The target is a DUF4251 domain-containing protein from Pedobacter. The site is a stretch of strands and adjoining loops, where hydrophobic side chains lie among charged ones.

Target sequence: MKYHLLAIMTISIFFGCSNAAKEDQKNELGYFDLKSYFHKEAGRLKKNNPFVEKTVLINADAETKKVQIPDWATELAMFANADINRASWKGLFSIQKNEDEEVYISSNDKVPVKKVTVNKHLNQVSSIQIIVTNVNSLYSSTDTLSYFPDSLYLINKTQNIRLLPGKHYQVIGKILK

Starting design, a helical minibinder of 75 residues: MDKELEELKEGFRKFLKNEYYPVLKNAPFPKGFSFKFLREELSEIIEKVFKPYPPDGKEIYLEEIKEFLKDLKKE

A model of the two together, with the target as the first chain:
């Protein structure tokens, strides 16, 4: 029967591809993929195009507007750019994982992403929190990034520039239904 | 002495990349609101941090901005 031969060849093709993919898989950087996750979220939010009640605060000055976000990829870029799957950072995170939580911590001076916490509920991300610290001769800053799917994104930044007063920046994006 | 200035320049490059560039990309920070504060911040860096160093802090600022913009165009 010609259908039996076609079925056998189809199975063989998939089997061969699976083996090749497994052999080329990189295991050394199997951390939570913030870049891929937030890319997918930006696409989902672009499709849904929700209204956002967005507050921006710099020190004592604040502005709140109800808007639709024109480009979710750039809106969430700070989250995506905190990607910890960089070859130069291999082995520089301590990792704790269970079914409800993944926690990545680094104390290495050369790694600005100090902590990533991924909380899960029913195998779905329920929140992501990221701490990024930069320290050099001109300034220090600490970014605390919090994301709750379909609910809230929050960016807190404290910044201390040499010889200048400290500054606090905040963005709160309340995602509306 | 020259080492201290070079470290401050490197810090300024990181400032442009990590603190300023997200505003340029129209990330979560509204341009009009955020630029007011960032412009004052850059002016204060020039006047308080870089001004004591030769060449003039304005020249250092302009050189570093030019280099930052060149790096953006490579991408």
């Amino acid at each position: 029967m010609k259908y039996h031969l076609l079925a056998i060849m189809t199975i063989s093709i998939f089997f061969g591809c699976s083996n090749a993919a497994k052999e080329d898989q990189k295991n050394e950087l199997g951390y939570f993929d913030l870049k891929s996750y937030f890319h997918k979220e930006a696409g989902r939010l672009k499709k849904n195009n929700p209204f956002v009640e967005k507050t921006v605060l710099i020190n004592a000055d604040a502005e709140t507007k109800k808007v639709q976000i024109p480009d979710w990829a750039t809106e969430l870029a700070m989250f995506a750019n905190a990607d910890i799957n960089r070859a130069s950072w291999k082995g520089l995170f301590s990792i704790q994982k269970n079914e409800d939580e993944e926690v990545y911590i680094s104390s290495n001076d050369k790694v600005p992403v100090k902590k990533v916490t991924v909380n899960k509920h029913l195998n779905q991300v329920s929140s992501i929190q990221i701490i990024v610290t930069n320290v050099n001769s001109l300034y220090s800053s600490t970014d605390t990034l919090s994301y709750f799917p379909d609910s809230l994104y929050l960016i807190n930044k404290t910044q201390n520039i040499r010889l200048l007063p400290g500054k606090h920046y905040q963005v709160i994006g309340k995602i509306l239904k | 002495m020259d080492k201290e200035l070079e470290e401050l320049k490197e810090g300024f490059r990181k400032f442009l990349k990590n603190e300023y560039y997200p505003v340029l990309k129209n990330a979560p920070f509204p341009k009009g609101f955020s630029f007011k504060f960032l412009r004052e911040e850059l002016s204060e860096i020039i006047e308080k941090v870089f001004k004591p160093y030769p060449p003039d802090g304005k020249e250092i600022y302009l050189e570093e901005i030019k280099e930052f913009l060149k790096d953006l165009k490579k991408e």

All structures and outcomes here are computed predictions, plausible but not confirmed by measurement.

How should we judge the binder mutations Leu8 to Gly, Phe15 to Thr and Val49 to Asp: better, worse or equivalent? Far worse than the start, by prediction. Leu8 in helix 1 and Val49 in helix 2 originally rest against the target's Leu138 and Arg162, while the binder's Phe15 meets target Leu138, Tyr139, Gln159 and Ile161. This candidate cannot be placed reliably, probably because so much hydrophobic surface is gone.

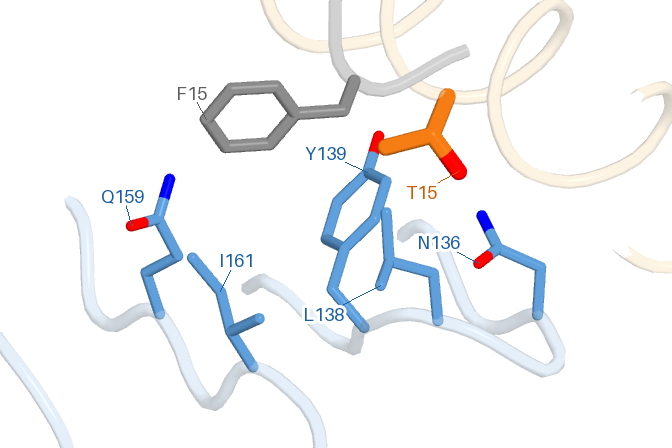
Phe15 to Thr is overlaid on the earlier pose, with the old side chain gray, the new one orange, and target residues including Leu138 and Tyr139 blue. In every panel, a dashed line is a polar contact in that particular model; a bond that most other predictions lack is treated as absent in the text.

Would one anticipate weaker binding from Glu41 to Phe with Ile45 to Leu? Yes, far weaker binding is predicted. Both original helix 2 residues touch the target's Ile161, and the glutamate also makes a salt bridge to its Lys167 and a hydrogen bond to its Tyr169. Phenylalanine can form neither bond, which may explain why no convincing complex emerges.

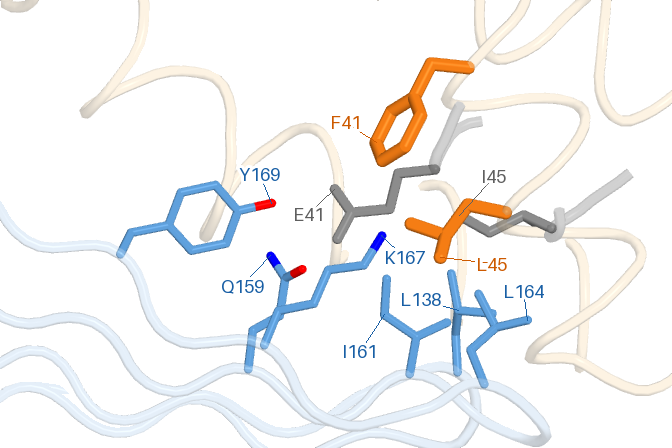
Glu41 to Phe and Ile45 to Leu are overlaid on the earlier pose near target Ile161, Lys167 and Tyr169.

Should we expect Phe15 to Asp, Asn26 to Ser and Phe29 to Ile to change binding? Yes, much for the worse in the model, which finds no dependable pose. The binder's Asn26 only grazes the target, but its loop residue Phe29 lies against target Tyr169 and Val171. Removing two aromatic rings and putting a charge beside target Leu138 plausibly does the damage.

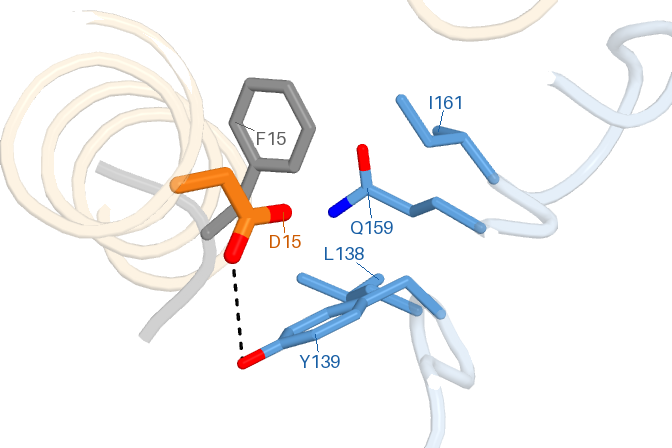
Phe15 to Asp is shown with target Leu138, Tyr139, Gln159 and Ile161.

Do Asn18 to Asp, Glu19 to Val and Phe33 to Tyr leave affinity intact? No, predicted affinity drops. In helix 1, valine gives up the glutamate's hydrogen bonds to target Tyr139, Ser141 and Gln159 and its salt bridge to target Lys157. The pose shifts, binder Asp18 gains a backbone hydrogen bond with that lysine, and binder Tyr33 trades target Val56 and Asp61 for Glu63. No single mutation can be blamed.

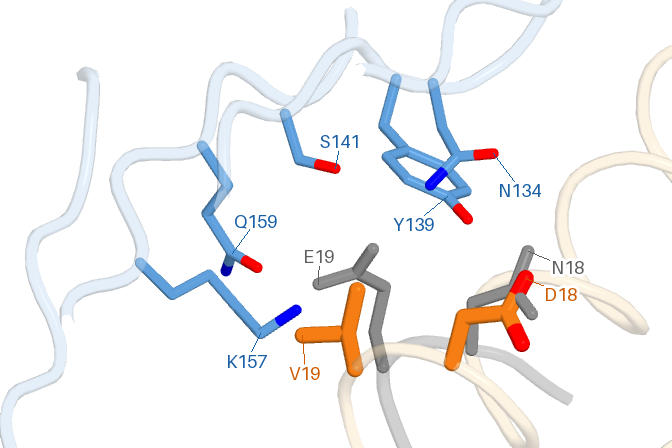
Glu19 to Val and Asn18 to Asp appear beside target Tyr139, Ser141, Lys157 and Gln159.

Tighter or looser binding after Leu8 to Pro, Lys14 to Leu and Val49 to Ala? Far looser, the model suggests, with no trustworthy placement. Proline may distort helix 1, where Lys14 makes a backbone hydrogen bond with target Tyr139, and alanine offers less surface to target Leu138 and Arg162.

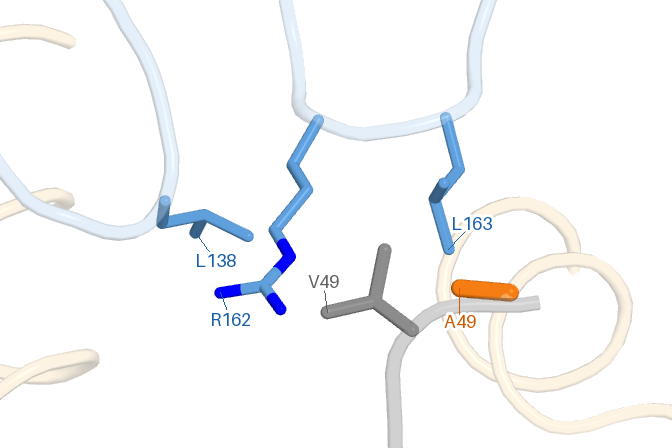
Val49 to Ala is overlaid on the earlier pose near target Leu138, Arg162 and Leu163.

Is a candidate with Glu7 to Arg, Phe33 to Leu and Ser34 to Gly better, worse or equivalent? About equivalent, as computed. Binder position 7 loses its hydrogen bond to target Ser137. In helix 2, leucine keeps only the ring's contact with target Ile58, which the glycine just brushes. The lost contacts seem dispensable, but the start remains the running best.

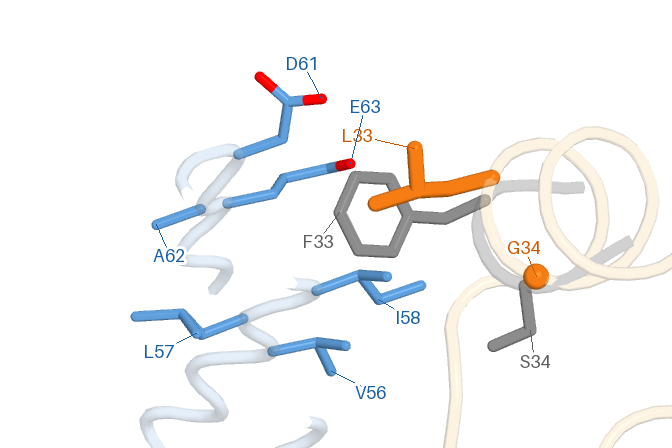
Phe33 to Leu and Ser34 to Gly are shown with target Val56, Ile58 and Asp61.

Would one anticipate that Phe15 to Asn, Lys48 to Arg and Val49 to Ala weaken binding? Yes, a large loss is expected, and no reliable pose is found. Arginine keeps the charge of the binder's Lys48, which leans on target Leu164, so the likelier cause is the loss of hydrophobic cover over target Leu138.

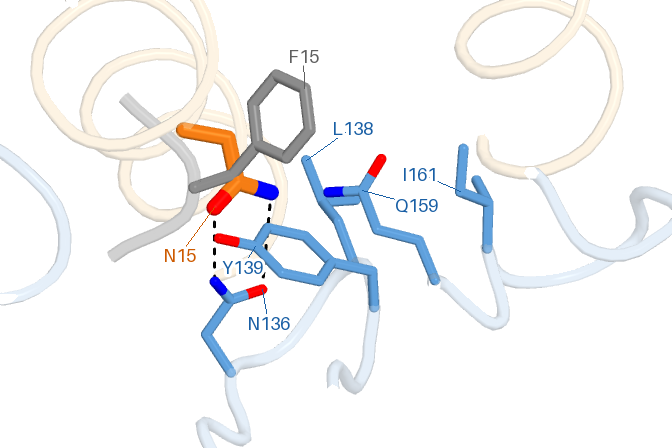
Phe15 to Asn appears among target Leu138, Tyr139 and Ile161.

Does affinity survive Lys14 to Phe with Glu41 to Phe? No, predicted affinity falls steeply, and the binder's placement becomes uncertain. Losing the glutamate's bonds to target Lys167 and Tyr169 is again a suspect, though both candidates that replace binder Lys14, beside target Tyr139, also fare badly.

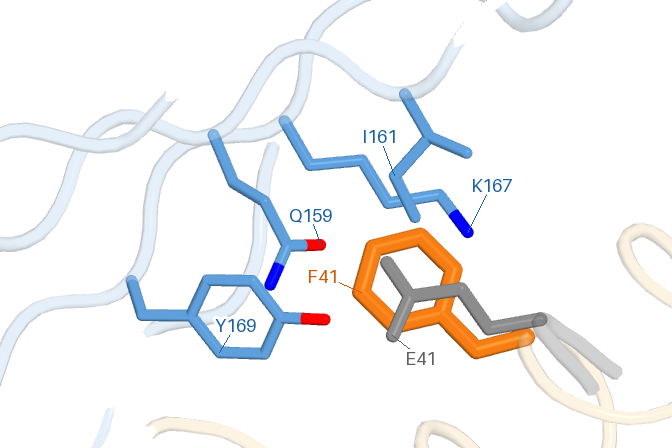
Glu41 to Phe is overlaid on the earlier pose beside target Ile161, Lys167 and Tyr169.

Tighter or looser after Glu19 to Met, Asn26 to Ser and Phe33 to Lys? Neither, really, in the prediction. Methionine rests on target Lys157 without the glutamate's polar bonds. Serine gains hydrogen bonds to target Lys54 and Glu75, and the new lysine a backbone hydrogen bond with target Glu63, while binder Pro28 loses contacts. Gains and losses may cancel, and the mutations are not kept.

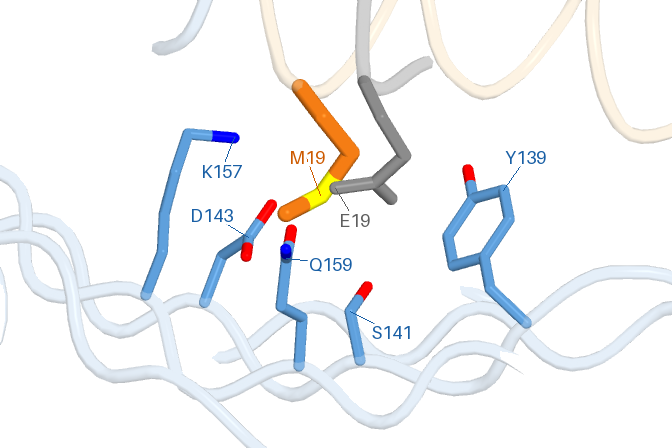
Glu19 to Met is shown with target Tyr139, Asp143 and Lys157.

What of Lys31 to His with Phe33 to Lys: better, worse or equivalent? A better binder, by prediction, and the new running best. Binder loop position 31 has no steady target contact before or after. Binder Lys33 leaves the target's hydrophobic Val56 and Ile58 to lie along its Asp61 and Glu63, and the pose shifts. A positive charge plausibly suits that acidic pair, but the previous candidate carries the same lysine without a net gain, so it cannot take sole credit.

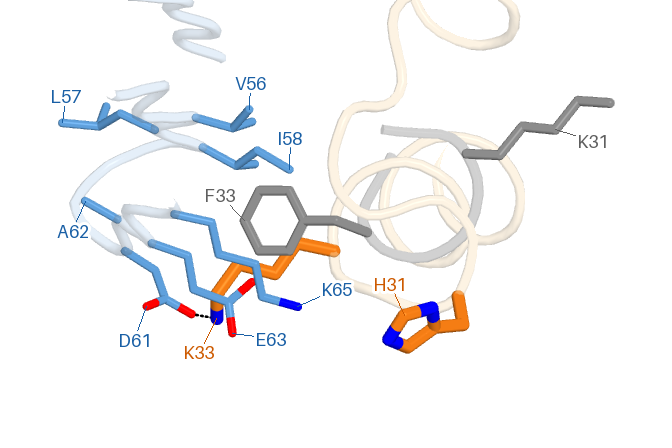
Phe33 to Lys and Lys31 to His appear with target Val56, Ile58, Asp61 and Glu63.

Would one anticipate weaker binding on adding Glu19 to Val, Phe29 to His and Ile45 to Asp? No, better binding is predicted, and all three join the running best. As the pose shifts, binder Asp45 keeps the contact with target Ile161, adds its Leu164 and forms a salt bridge with its Lys167. Binder His29 stays against target Glu63 and Lys65, where the phenylalanine had moved, and adds a hydrogen bond to the backbone of target Thr64.

Binder Val19 still touches target Tyr139 and Lys157, sacrificing polar bonds but removing a negative charge near target Asp143. That repulsion arose with the previous shift, which may explain why valine fits here despite appearing in an earlier, poorer candidate. Its companions could also be carrying it.

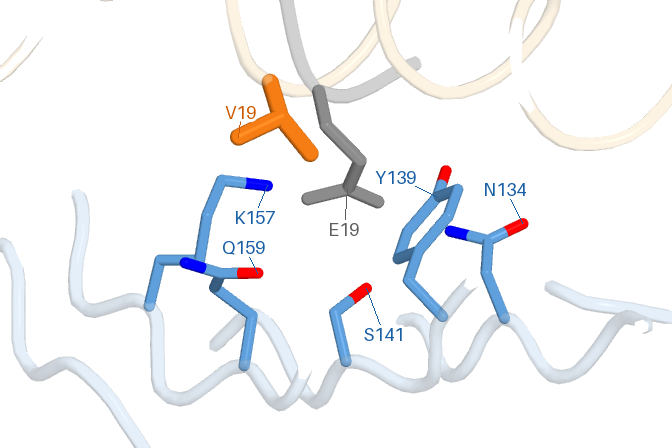
Glu19 to Val is shown beside target Tyr139, Ser141, Lys157 and Gln159.

Should we expect Asn26 to His, Ser34 to Ala and Phe68 to Ile to preserve binding or change it? Change it for the worse, says the model. Histidine exchanges a hydrogen bond to target Lys54 for one to the backbone of target Glu75, and alanine loses the serine's side-chain bond to target Glu63. Position 68, in helix 3, stays off the interface. Those lost bonds may matter, as may a shift that parts binder Phe15 from target Leu138.

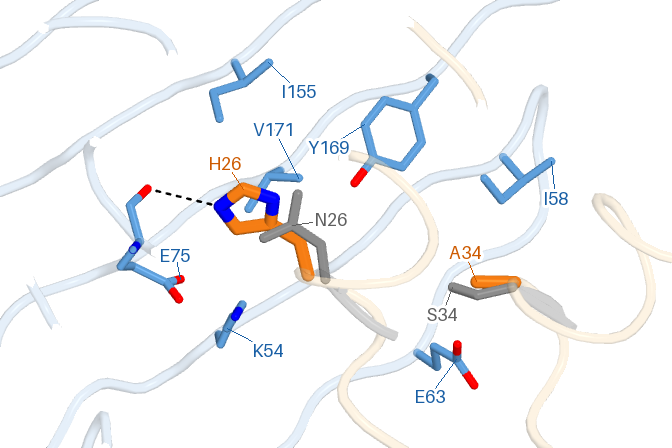
Asn26 to His and Ser34 to Ala appear with target Lys54, Glu63 and Glu75.

Is affinity intact after Leu24 to Val, Pro30 to Asn and Lys33 to Tyr? No, computed affinity drops sharply. Binder position 24 makes no steady target contact, the asparagine reaches target Val56, and the tyrosine spreads onto target Val56 and Ile58 while hydrogen bonding to its Asp61. These added contacts do not explain the result. The lost positive charge might, as might binder Phe15 again leaving target Leu138.

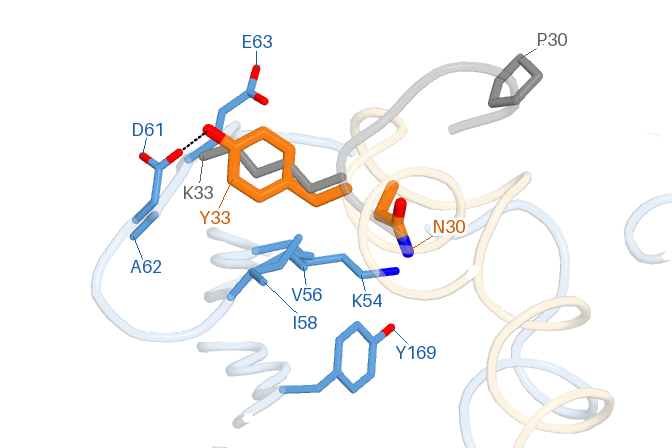
Lys33 to Tyr and Pro30 to Asn are shown near target Val56, Asp61 and Glu63, with the old binder overlaid on the new pose.

Tighter or looser with Ser34 to Trp, Glu41 to Asp and Leu62 to His? Much looser, as modelled. Tryptophan abandons the serine's hydrogen bonds with target Glu63 to lie on target Val56 and Tyr169. The shorter aspartate hardly reaches target Asn59 and Lys167, suggesting that length matters as well as charge. In helix 3, position 62 lets go of target His4, and the shifted pose also separates binder Phe15 from target Leu138.

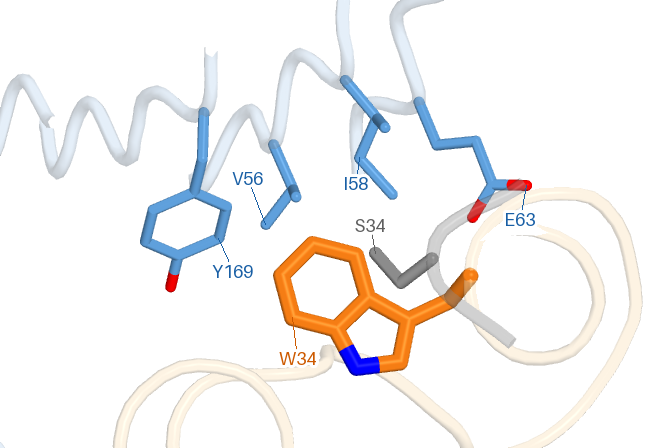
Ser34 to Trp appears with target Val56, Ile58, Glu63 and Tyr169.

How do Gly11 to Gln and Phe37 to Leu rate: better, worse or equivalent? Far worse, by prediction. In helix 1, glutamine presses against the target loop from Asn136 to Leu138, which glycine only skims. In helix 2, leucine swaps the ring's contacts with target Ile58, Lys167 and Tyr169 for target Asp61. Either change in bulk could drive the shift that again takes binder Phe15 off target Leu138.

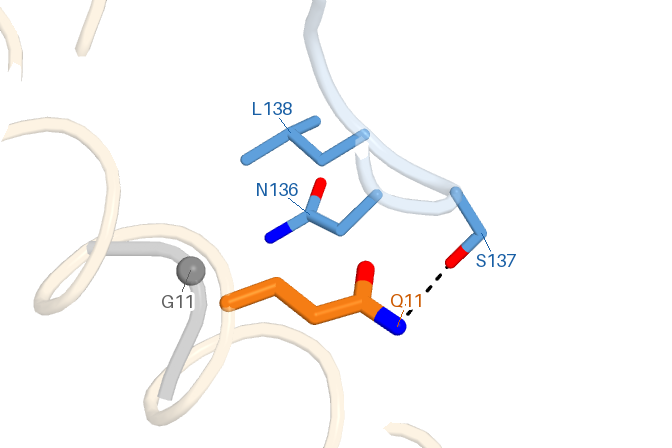
Gly11 to Gln is shown beside target Asn136, Ser137 and Leu138.

The best design overall carries Glu19 to Val, Phe29 to His, Lys31 to His, Phe33 to Lys and Ile45 to Asp. It is predicted to bind far better than the start, with a confidently modelled interface.

Final sequence: MDKELEELKEGFRKFLKNVYYPVLKNAPHPHGKSFKFLREELSEDIEKVFKPYPPDGKEIYLEEIKEFLKDLKKE

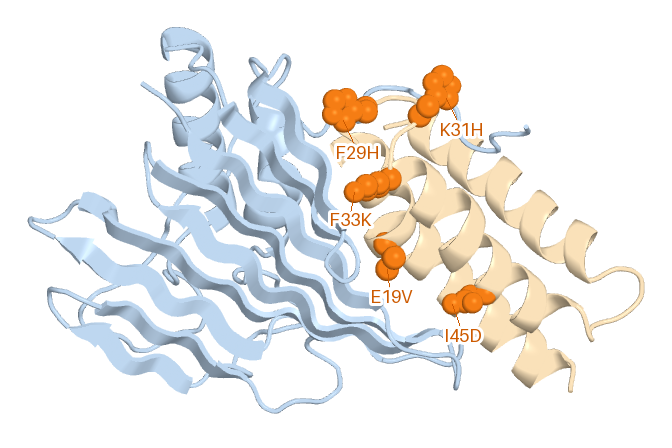
The whole final complex shows the target in pale blue and the binder in pale orange, with side chains that differ from the start as orange spheres.

What, then, does this target want? The predictions favor hydrophobic cover for its Leu138 and neighbors, supplied by the binder's Leu8, Phe12, Phe15 and Val49, with binder Phe37 against target Ile58 and Tyr169. Around these they favor matched polar groups: binder Glu41 and Asp45 near target Lys167, binder Asn26 at target Lys54, and binder His29, Lys33 and Ser34 along the target strand bearing Asp61 and Glu63. Binder position 19 can do without its charge in this arrangement.

Since the mutations come in groups, the cautions are inferences. The predictions disfavor small or polar replacements in the binder's hydrophobic patch, proline within helix 1, an aromatic or shortened side chain at position 41, and bulk at positions 11 and 34. They also disfavor new contacts gained at the cost of pulling the binder's Phe15 away from the target's Leu138.